# Shaping a minibinder for an ASCH domain

An arginine on one of the target's strands marks this binding site, reaching out to hydrogen-bond with the binder's backbone. Beside it lie hydrophobic side chains, helices and a glycine-rich loop. The target is an ASCH domain-containing protein from Caldilineaceae, and the binder has 67 residues. All structures and binding effects here come from computation, not from experiment.

Target sequence: MRIVNRRTVIAKHGHADEAVKLLKGGEIVSRVYRSHYGTFDAVALEVEFESVEAMERGWAEWGATAEAEQFMKRWVEITEPGGTNEVWILE

Starting binder: SVFEFLLSILESSDEFAFLDDDEDLAEYLSHFFFWFPFSDEDKAEVRKLVRELSRERRRRRRRRRRR

Folding the sequences together gives this model.
Amino acid sequence: MRIVNRRTVIAKHGHADEAVKLLKGGEIVSRVYRSHYGTFDAVALEVEFESVEAMERGWAEWGATAEAEQFMKRWVEITEPGGTNEVWILE
Amino acid sequence: SVFEFLLSILESSDEFAFLDDDEDLAEYLSHFFFWFPFSDEDKAEVRKLVRELSRERRRRRRRRRRR
């Protein structure tokens, strides 16, 4: 069952461009969005996975890397806590 | 790993104000739990360590005030 994992966060004021850049810098094939109309400073990441199990493995594997460590180092400084973490079924 | 990074931040600074308030701490941890799947055991270990470090930081502030 193929899925899309969509995560949405609010960037701190003045940091939306950097948040987008950080999300685009990962090795995971993804789509990155920035709000045009709607919630101010909202940015989103969508990643497609073969299954929920593949998604959980994928995030765990990335979490074990130095790249994820560097991401979190800056991410916590430029984004608001919280957000939404959604799983959507493809077809 | 992001777990090791989180532990290093929690252990490396006496002056981080977010460790003084359970709400600030929960918000900080939420960034990590939002992105990465932590096992229930890992989450429990993080929460335990954070509580211990928060107590230690409060004790250090009391000792500094006495000087």

Each variant is built on the best design so far, called the template, and compared with it. Replacements are always in the binder.

## V2I and F5M

What happens when the binder's first helix takes V2I and F5M together? V2 touches the target's G63, A68 and M72, with a backbone hydrogen bond to G63, while F5 lies against E69 and K73.

Predicted affinity rises, and both replacements enter the template. I2 now meets the target's A60 and G63, without the hydrogen bond, and M5 meets E69 and M72. The binder's S8 gains a hydrogen bond to E69 as S1 loses one. The helix seems to settle differently, though neither replacement can be credited alone.

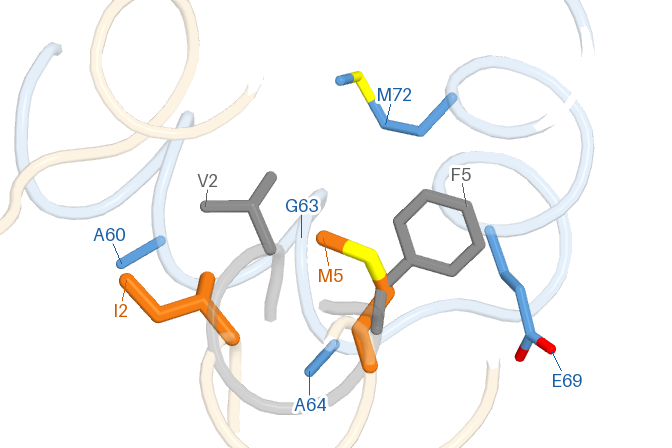
V2I and F5M near the target's A60, G63, E69 and M72, with old side chains gray (overlaid on the new pose), new ones orange and target residues blue. Here and below, any dashes link polar atoms that lie close in one sampled model; the text counts only contacts that most of the models share.

## F34K

How does lysine fare at position 34? The binder's F34 rests on the target's R7, V9 and G82 to T84, and its backbone hydrogen-bonds to R7.

This variant ranks far lower and is discarded. No reliable bound arrangement emerges, so its contacts are unknown. Plausibly, a positive charge is unwelcome in a sheltered spot beside an arginine.

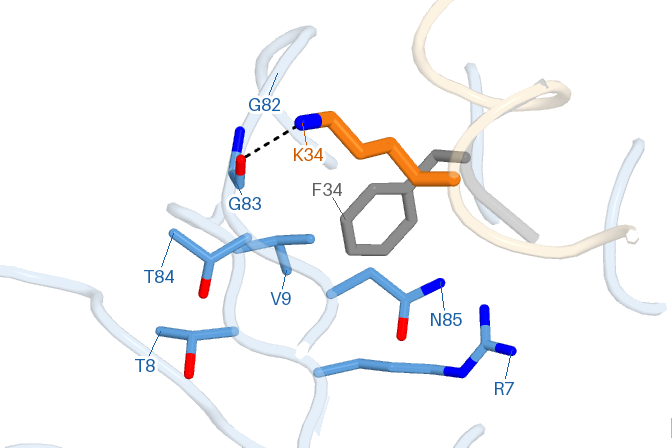
F34K with the target's R7, V9 and G82 to N85.

## E15T

What does E15T do in the second helix? The binder's E15 sits close to another negative charge, the target's E77.

The variant ranks higher and becomes the template. T15 hydrogen-bonds to E77, so the gain probably comes from exchanging repulsion for a hydroxyl that can donate to the carboxylate.

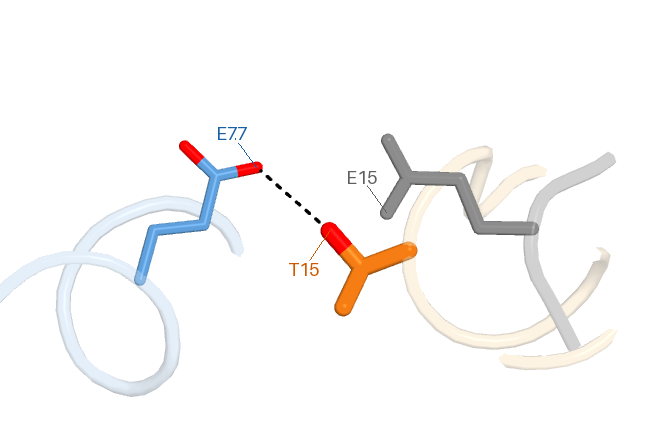
E15T beside the target's E77.

## S12E

How does the first helix respond to S12E? The binder's S12 only grazes the target's K73.

Predicted affinity falls, so serine stays. E12 forms a salt bridge with K73 but also approaches the target's E69. That repulsion, with the cost of shedding water from a charged group, may outweigh the attraction.

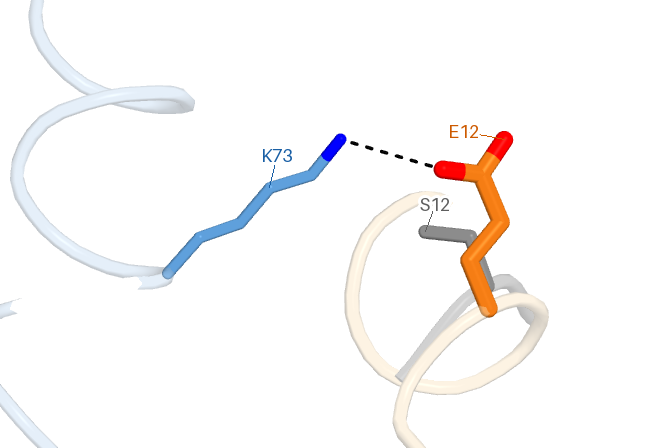
S12E beside the target's K73.

## I9V

Does one methyl group matter at position 9? The binder's I9, shortened here to valine, leans on the target's E69 and K73.

It does: the variant ranks higher, and I9V is kept. Valine holds the same partners, while the binder's M5 picks up the target's M72 and S12 hydrogen-bonds to K73. The smaller side chain may let the helices fit more snugly.

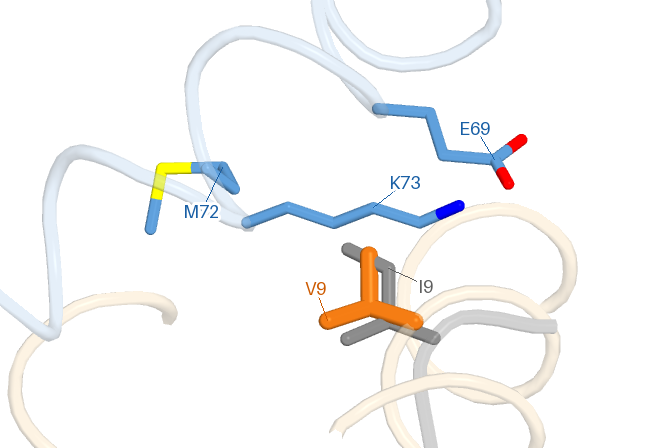
I9V with the target's E69, M72 and K73.

## F34L

What follows from F34L? The binder's phenylalanine spans the target's R7, V9 and G82 to T84.

Predicted affinity is about level, and the template keeps F34. Leucine covers less, touching G82 and G83, but its backbone hydrogen-bonds to both R7 and N85. Nonpolar bulk appears to matter more here than an aromatic ring.

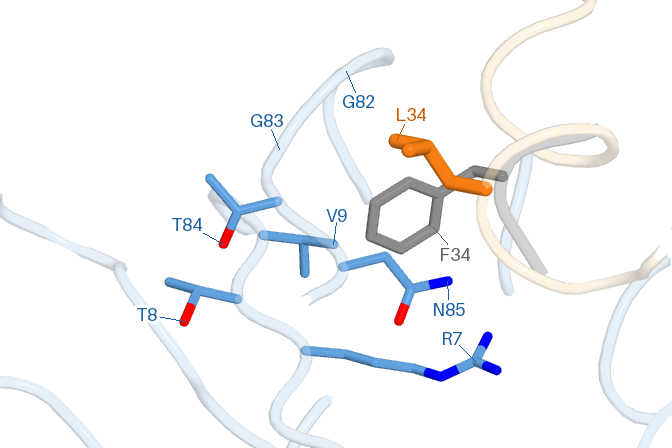
F34L with the target's R7, V9 and G82 to N85.

## L19K and L53I

What about L19K in a binder loop and L53I in its fourth helix? Neither leucine has a lasting contact with the target.

The pair ranks lower and is dropped. The new residues also stay clear of the target, so the contacts do not explain the loss. An effect on the binder's own fold is possible.

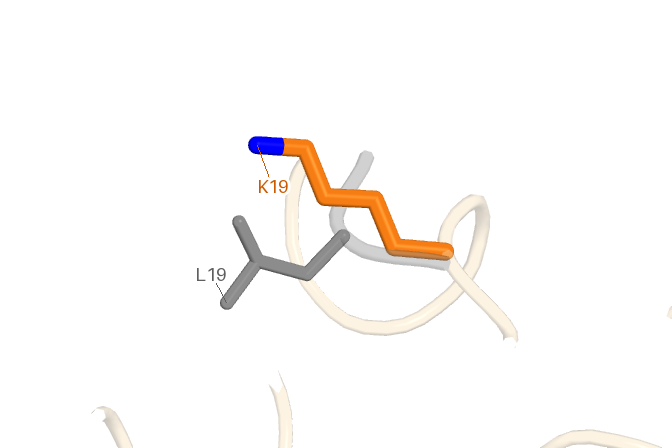
L19K, with no target residue near enough to draw.

## E27R

What does reversing a charge with E27R do? The binder's E27, in the third helix, rests against the target's P81.

The ranking hardly moves, and E27 remains. Arginine also rests on P81. Proline has no charge to pair with, so either side chain probably serves through its carbon stem.

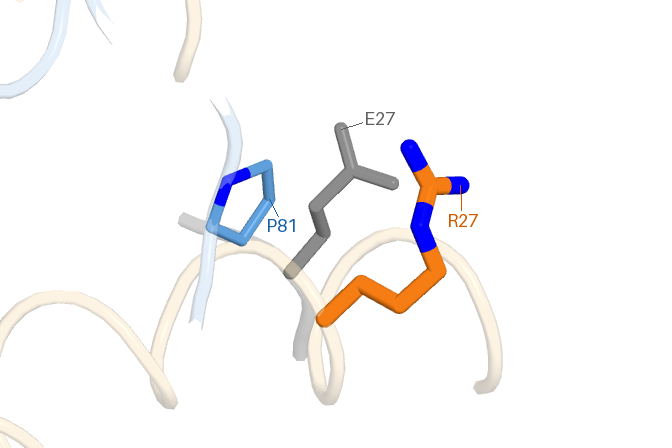
E27R beside the target's P81.

## H31Y

How does H31Y compare? The binder's histidine touches the target's V76, T79 and P81.

The variant ranks about equally and is not adopted. Tyrosine adds contacts with W75 and E80 and a hydrogen bond to the backbone of T79. Meanwhile the binder's I2 loses the target's A60 and M5 loses G63, which may offset those additions.

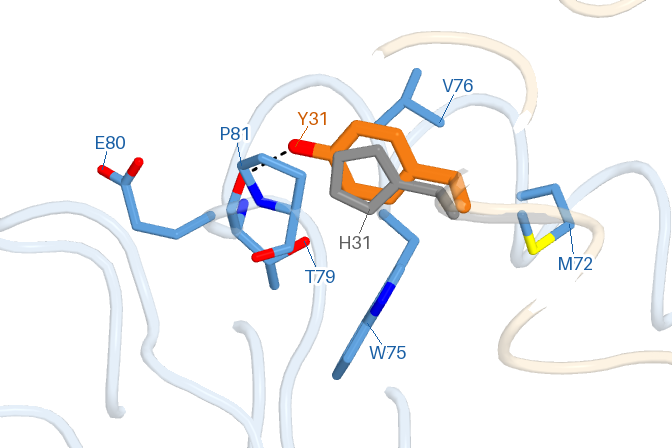
H31Y with the target's W75, V76 and T79 to P81.

## A26R, F34L and R55A

What happens when A26R and R55A accompany F34L? The binder's A26 and R55 have no regular target partners, while F34 lies between the target's R7 and the loop around G83.

Predicted affinity holds roughly steady, leaving the template unchanged. L34 touches G82 and hydrogen-bonds through its backbone to N85, and the other new residues stay off the interface. This agrees with leucine being tolerated alone.

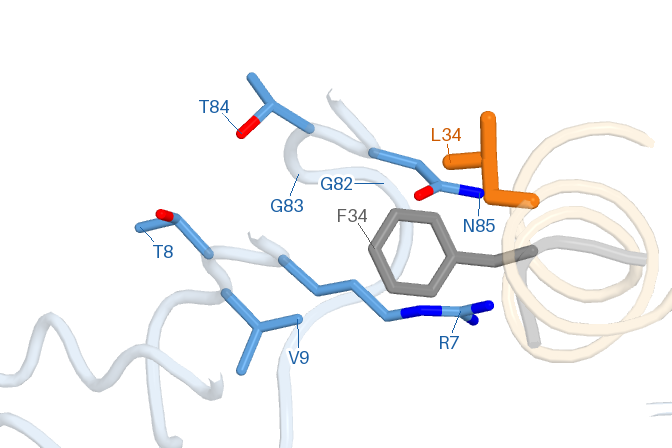
F34L with the target's R7 and G82 to N85.

## S12L, Y28E and F34N

How do S12L, Y28E and F34N act together? The binder's S12 hydrogen-bonds to the target's K73, Y28 covers V76, and F34 lies against R7, V9 and G82 to T84.

Predicted affinity falls sharply, and none is kept. L12 rests on K73, E28 merely brushes P81, and N34 hydrogen-bonds to R7, N85 and G82 without the ring's packing. The binder's T15 also loses its bond to the target's E77. Lost hydrophobic cover is a likely cause, but the blame cannot be divided.

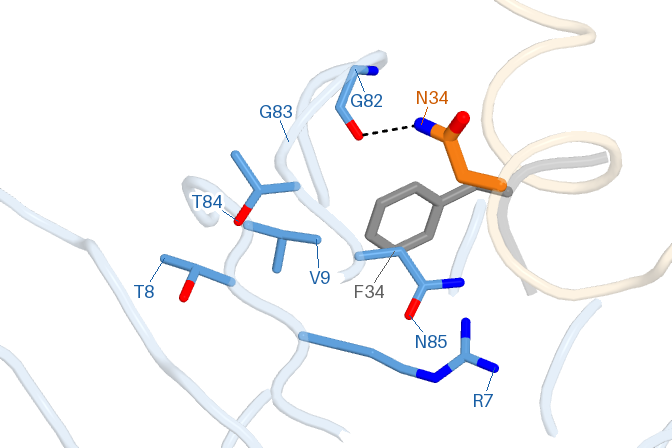
F34N with the target's R7, V9 and G82 to N85.

## S12V

What does S12V change? The binder's serine hydrogen-bonds to the target's K73.

Little changes in the ranking, so S12 stays. Valine leans on K73 instead, and the binder's S13 gains a hydrogen bond to the target's E77. Serine's bond seems dispensable, which suggests that glutamate's earlier trouble was its charge.

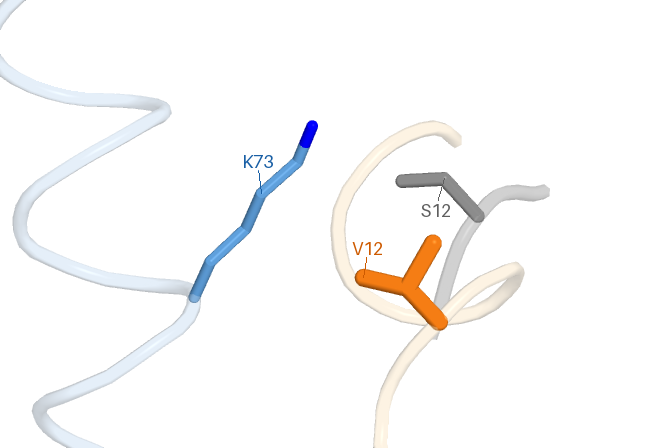
S12V beside the target's K73.

## V9N

How does asparagine do in place of the binder's V9? The valine sits against the target's E69 and K73.

The variant ranks much lower and is set aside. N9 makes no lasting target contact, the binder's S8 loses its bond to E69, and S1 and I2 recover backbone bonds seen at the start. A polar amide probably cannot hold the helix against the carbon stems of these target residues.

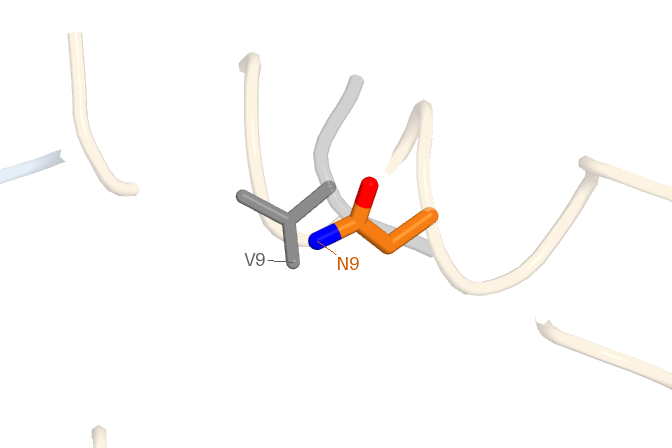
V9N, with the old binder overlaid on the new pose and no target residue near enough to draw.

## Y28R

What is the effect of Y28R? The binder's tyrosine ring covers the target's V76.

Predicted affinity falls, and Y28 is retained. Arginine only skims V76 and E77, forming no salt bridge. A flexible, charged chain is probably a poorer cover for valine than a flat ring.

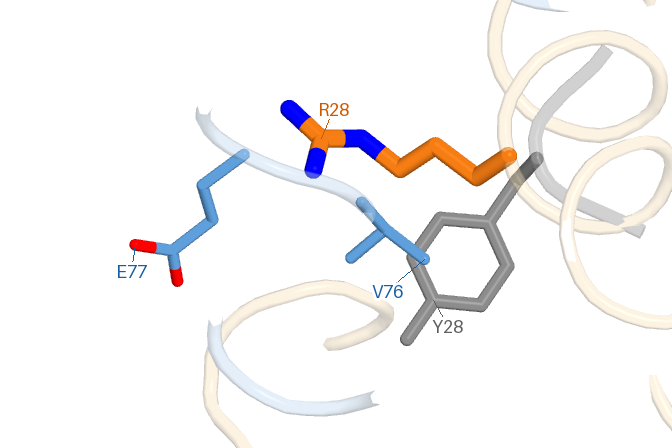
Y28R near the target's V76 and E77.

## M5L and V9Y

What comes of pairing M5L with V9Y? The binder's M5 touches the target's G63, E69 and M72, and its V9 touches E69 and K73.

The pair ranks far lower and is not carried forward. L5 keeps only G63. Y9 retains valine's partners, but the binder's S8, S12 and T15 lose their hydrogen bonds to the target's E69, K73 and E77. Tyrosine may wedge the helices apart, although leucine could contribute too.

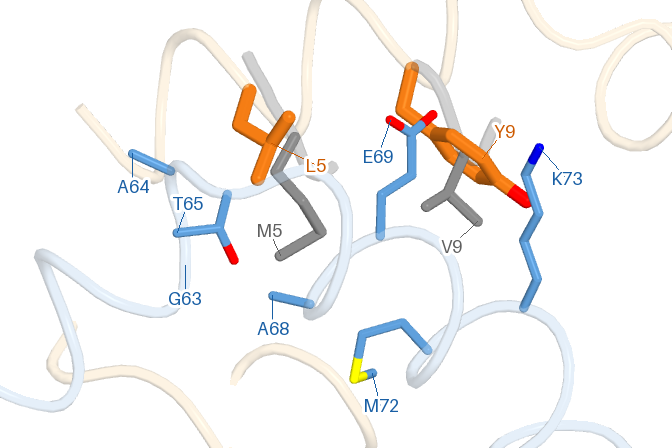
M5L and V9Y with the target's G63, E69, M72 and K73.

## S8V, S30D and F34Y

Where do S8V, S30D and F34Y lead? The binder's S8 hydrogen-bonds to the target's E69, S30 grazes P81 and G82, and F34 sits against R7, V9 and G82 to T84.

Predicted affinity drops steeply, so the template stands. With no dependable model of the complex, the cause is uncertain. The lost serine hydroxyl, the added negative charge and a tyrosine hydroxyl in a nonpolar position are all candidates.

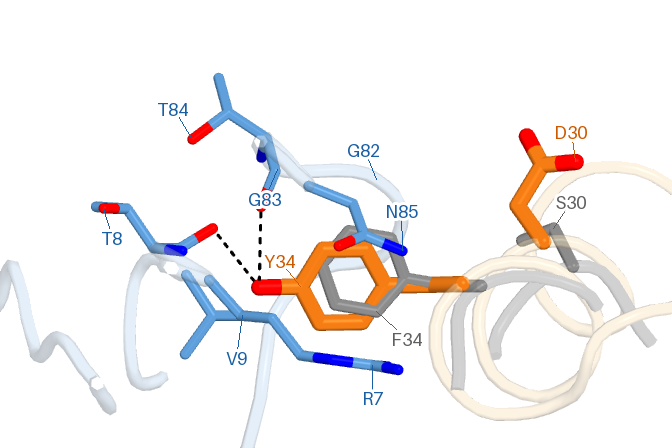
F34Y and S30D near the target's R7 and G82 to N85.

## A17K, S30Q and A44E

How does the design respond to A17K, S30Q and A44E? The binder's A17 and A44 make no sustained target contact, and S30 just reaches the target's P81 and G82.

This variant ranks higher, and all three join the template. Q30 rests on P81, while K17 and E44 stay off the interface. The binder's S8 takes over from S12 in hydrogen-bonding to the target's K73. Glutamine's longer reach may help, but its share is not isolated.

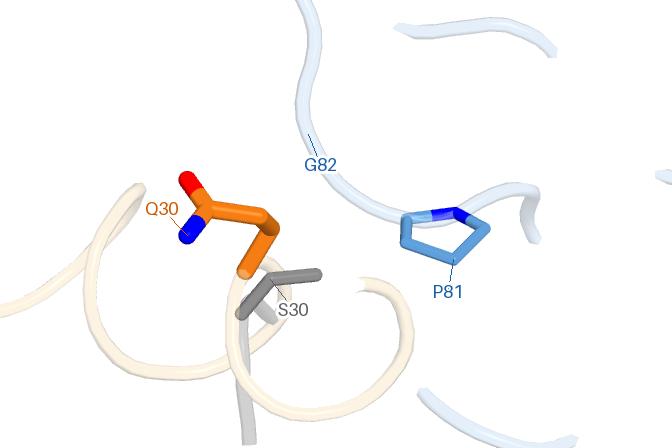
S30Q near the target's P81 and G82.

## D24E

What does lengthening an acidic side chain with D24E do? The binder's D24 has no persistent target partner.

The ranking is essentially unchanged, and D24 stays. E24 also lacks a partner, as might be expected for a conservative replacement outside the interface.

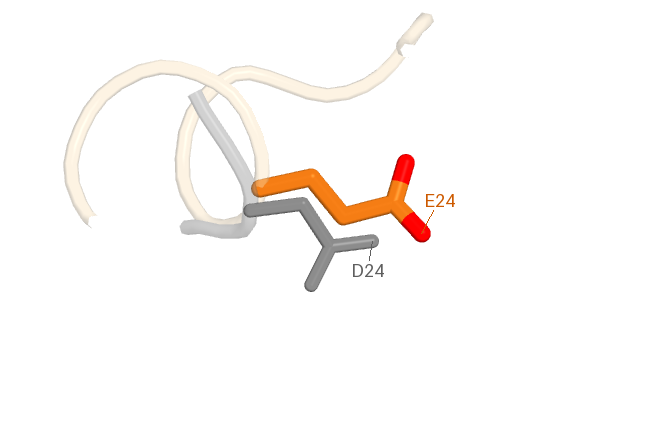
D24E, with no target residue near enough to draw.

## The resulting design

The best design carries V2I, F5M, I9V, E15T, A17K, S30Q and A44E. It ranks far higher than the start, and its interface is predicted with confidence.

Final binder: SIFEMLLSVLESSDTFKFLDDDEDLAEYLQHFFFWFPFSDEDKEEVRKLVRELSRERRRRRRRRRRR

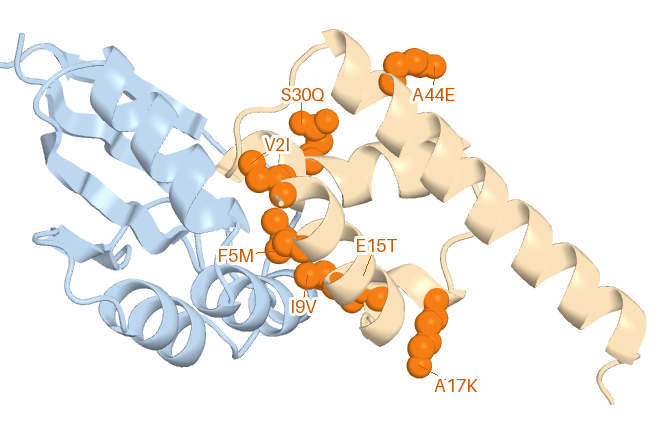
The final complex, with the target pale blue, the binder pale orange and changed side chains as orange spheres.

## What this target wants

The predictions favor a hydrophobic center. The binder's W35 sits among the target's R7, L23, L45, W59, F71, M72 and W75, supported by F32 and F36 on M72 and P37 on W59 and A60, though none of these binder residues is varied. Binder position 34 suits phenylalanine or leucine, and position 28 favors tyrosine over arginine against the target's V76. Around the target's P81, binder positions 27 and 31 are more forgiving.

Along the target's helix, the models favor I2 and M5 as a pair, a compact nonpolar residue at binder position 9, and hydroxyls at 8 and 15 facing the target's E69 and E77. They argue against lysine at binder position 34, asparagine and possibly large rings at 9, and glutamate at 12 or 15, where the target's own acidic residues lie close.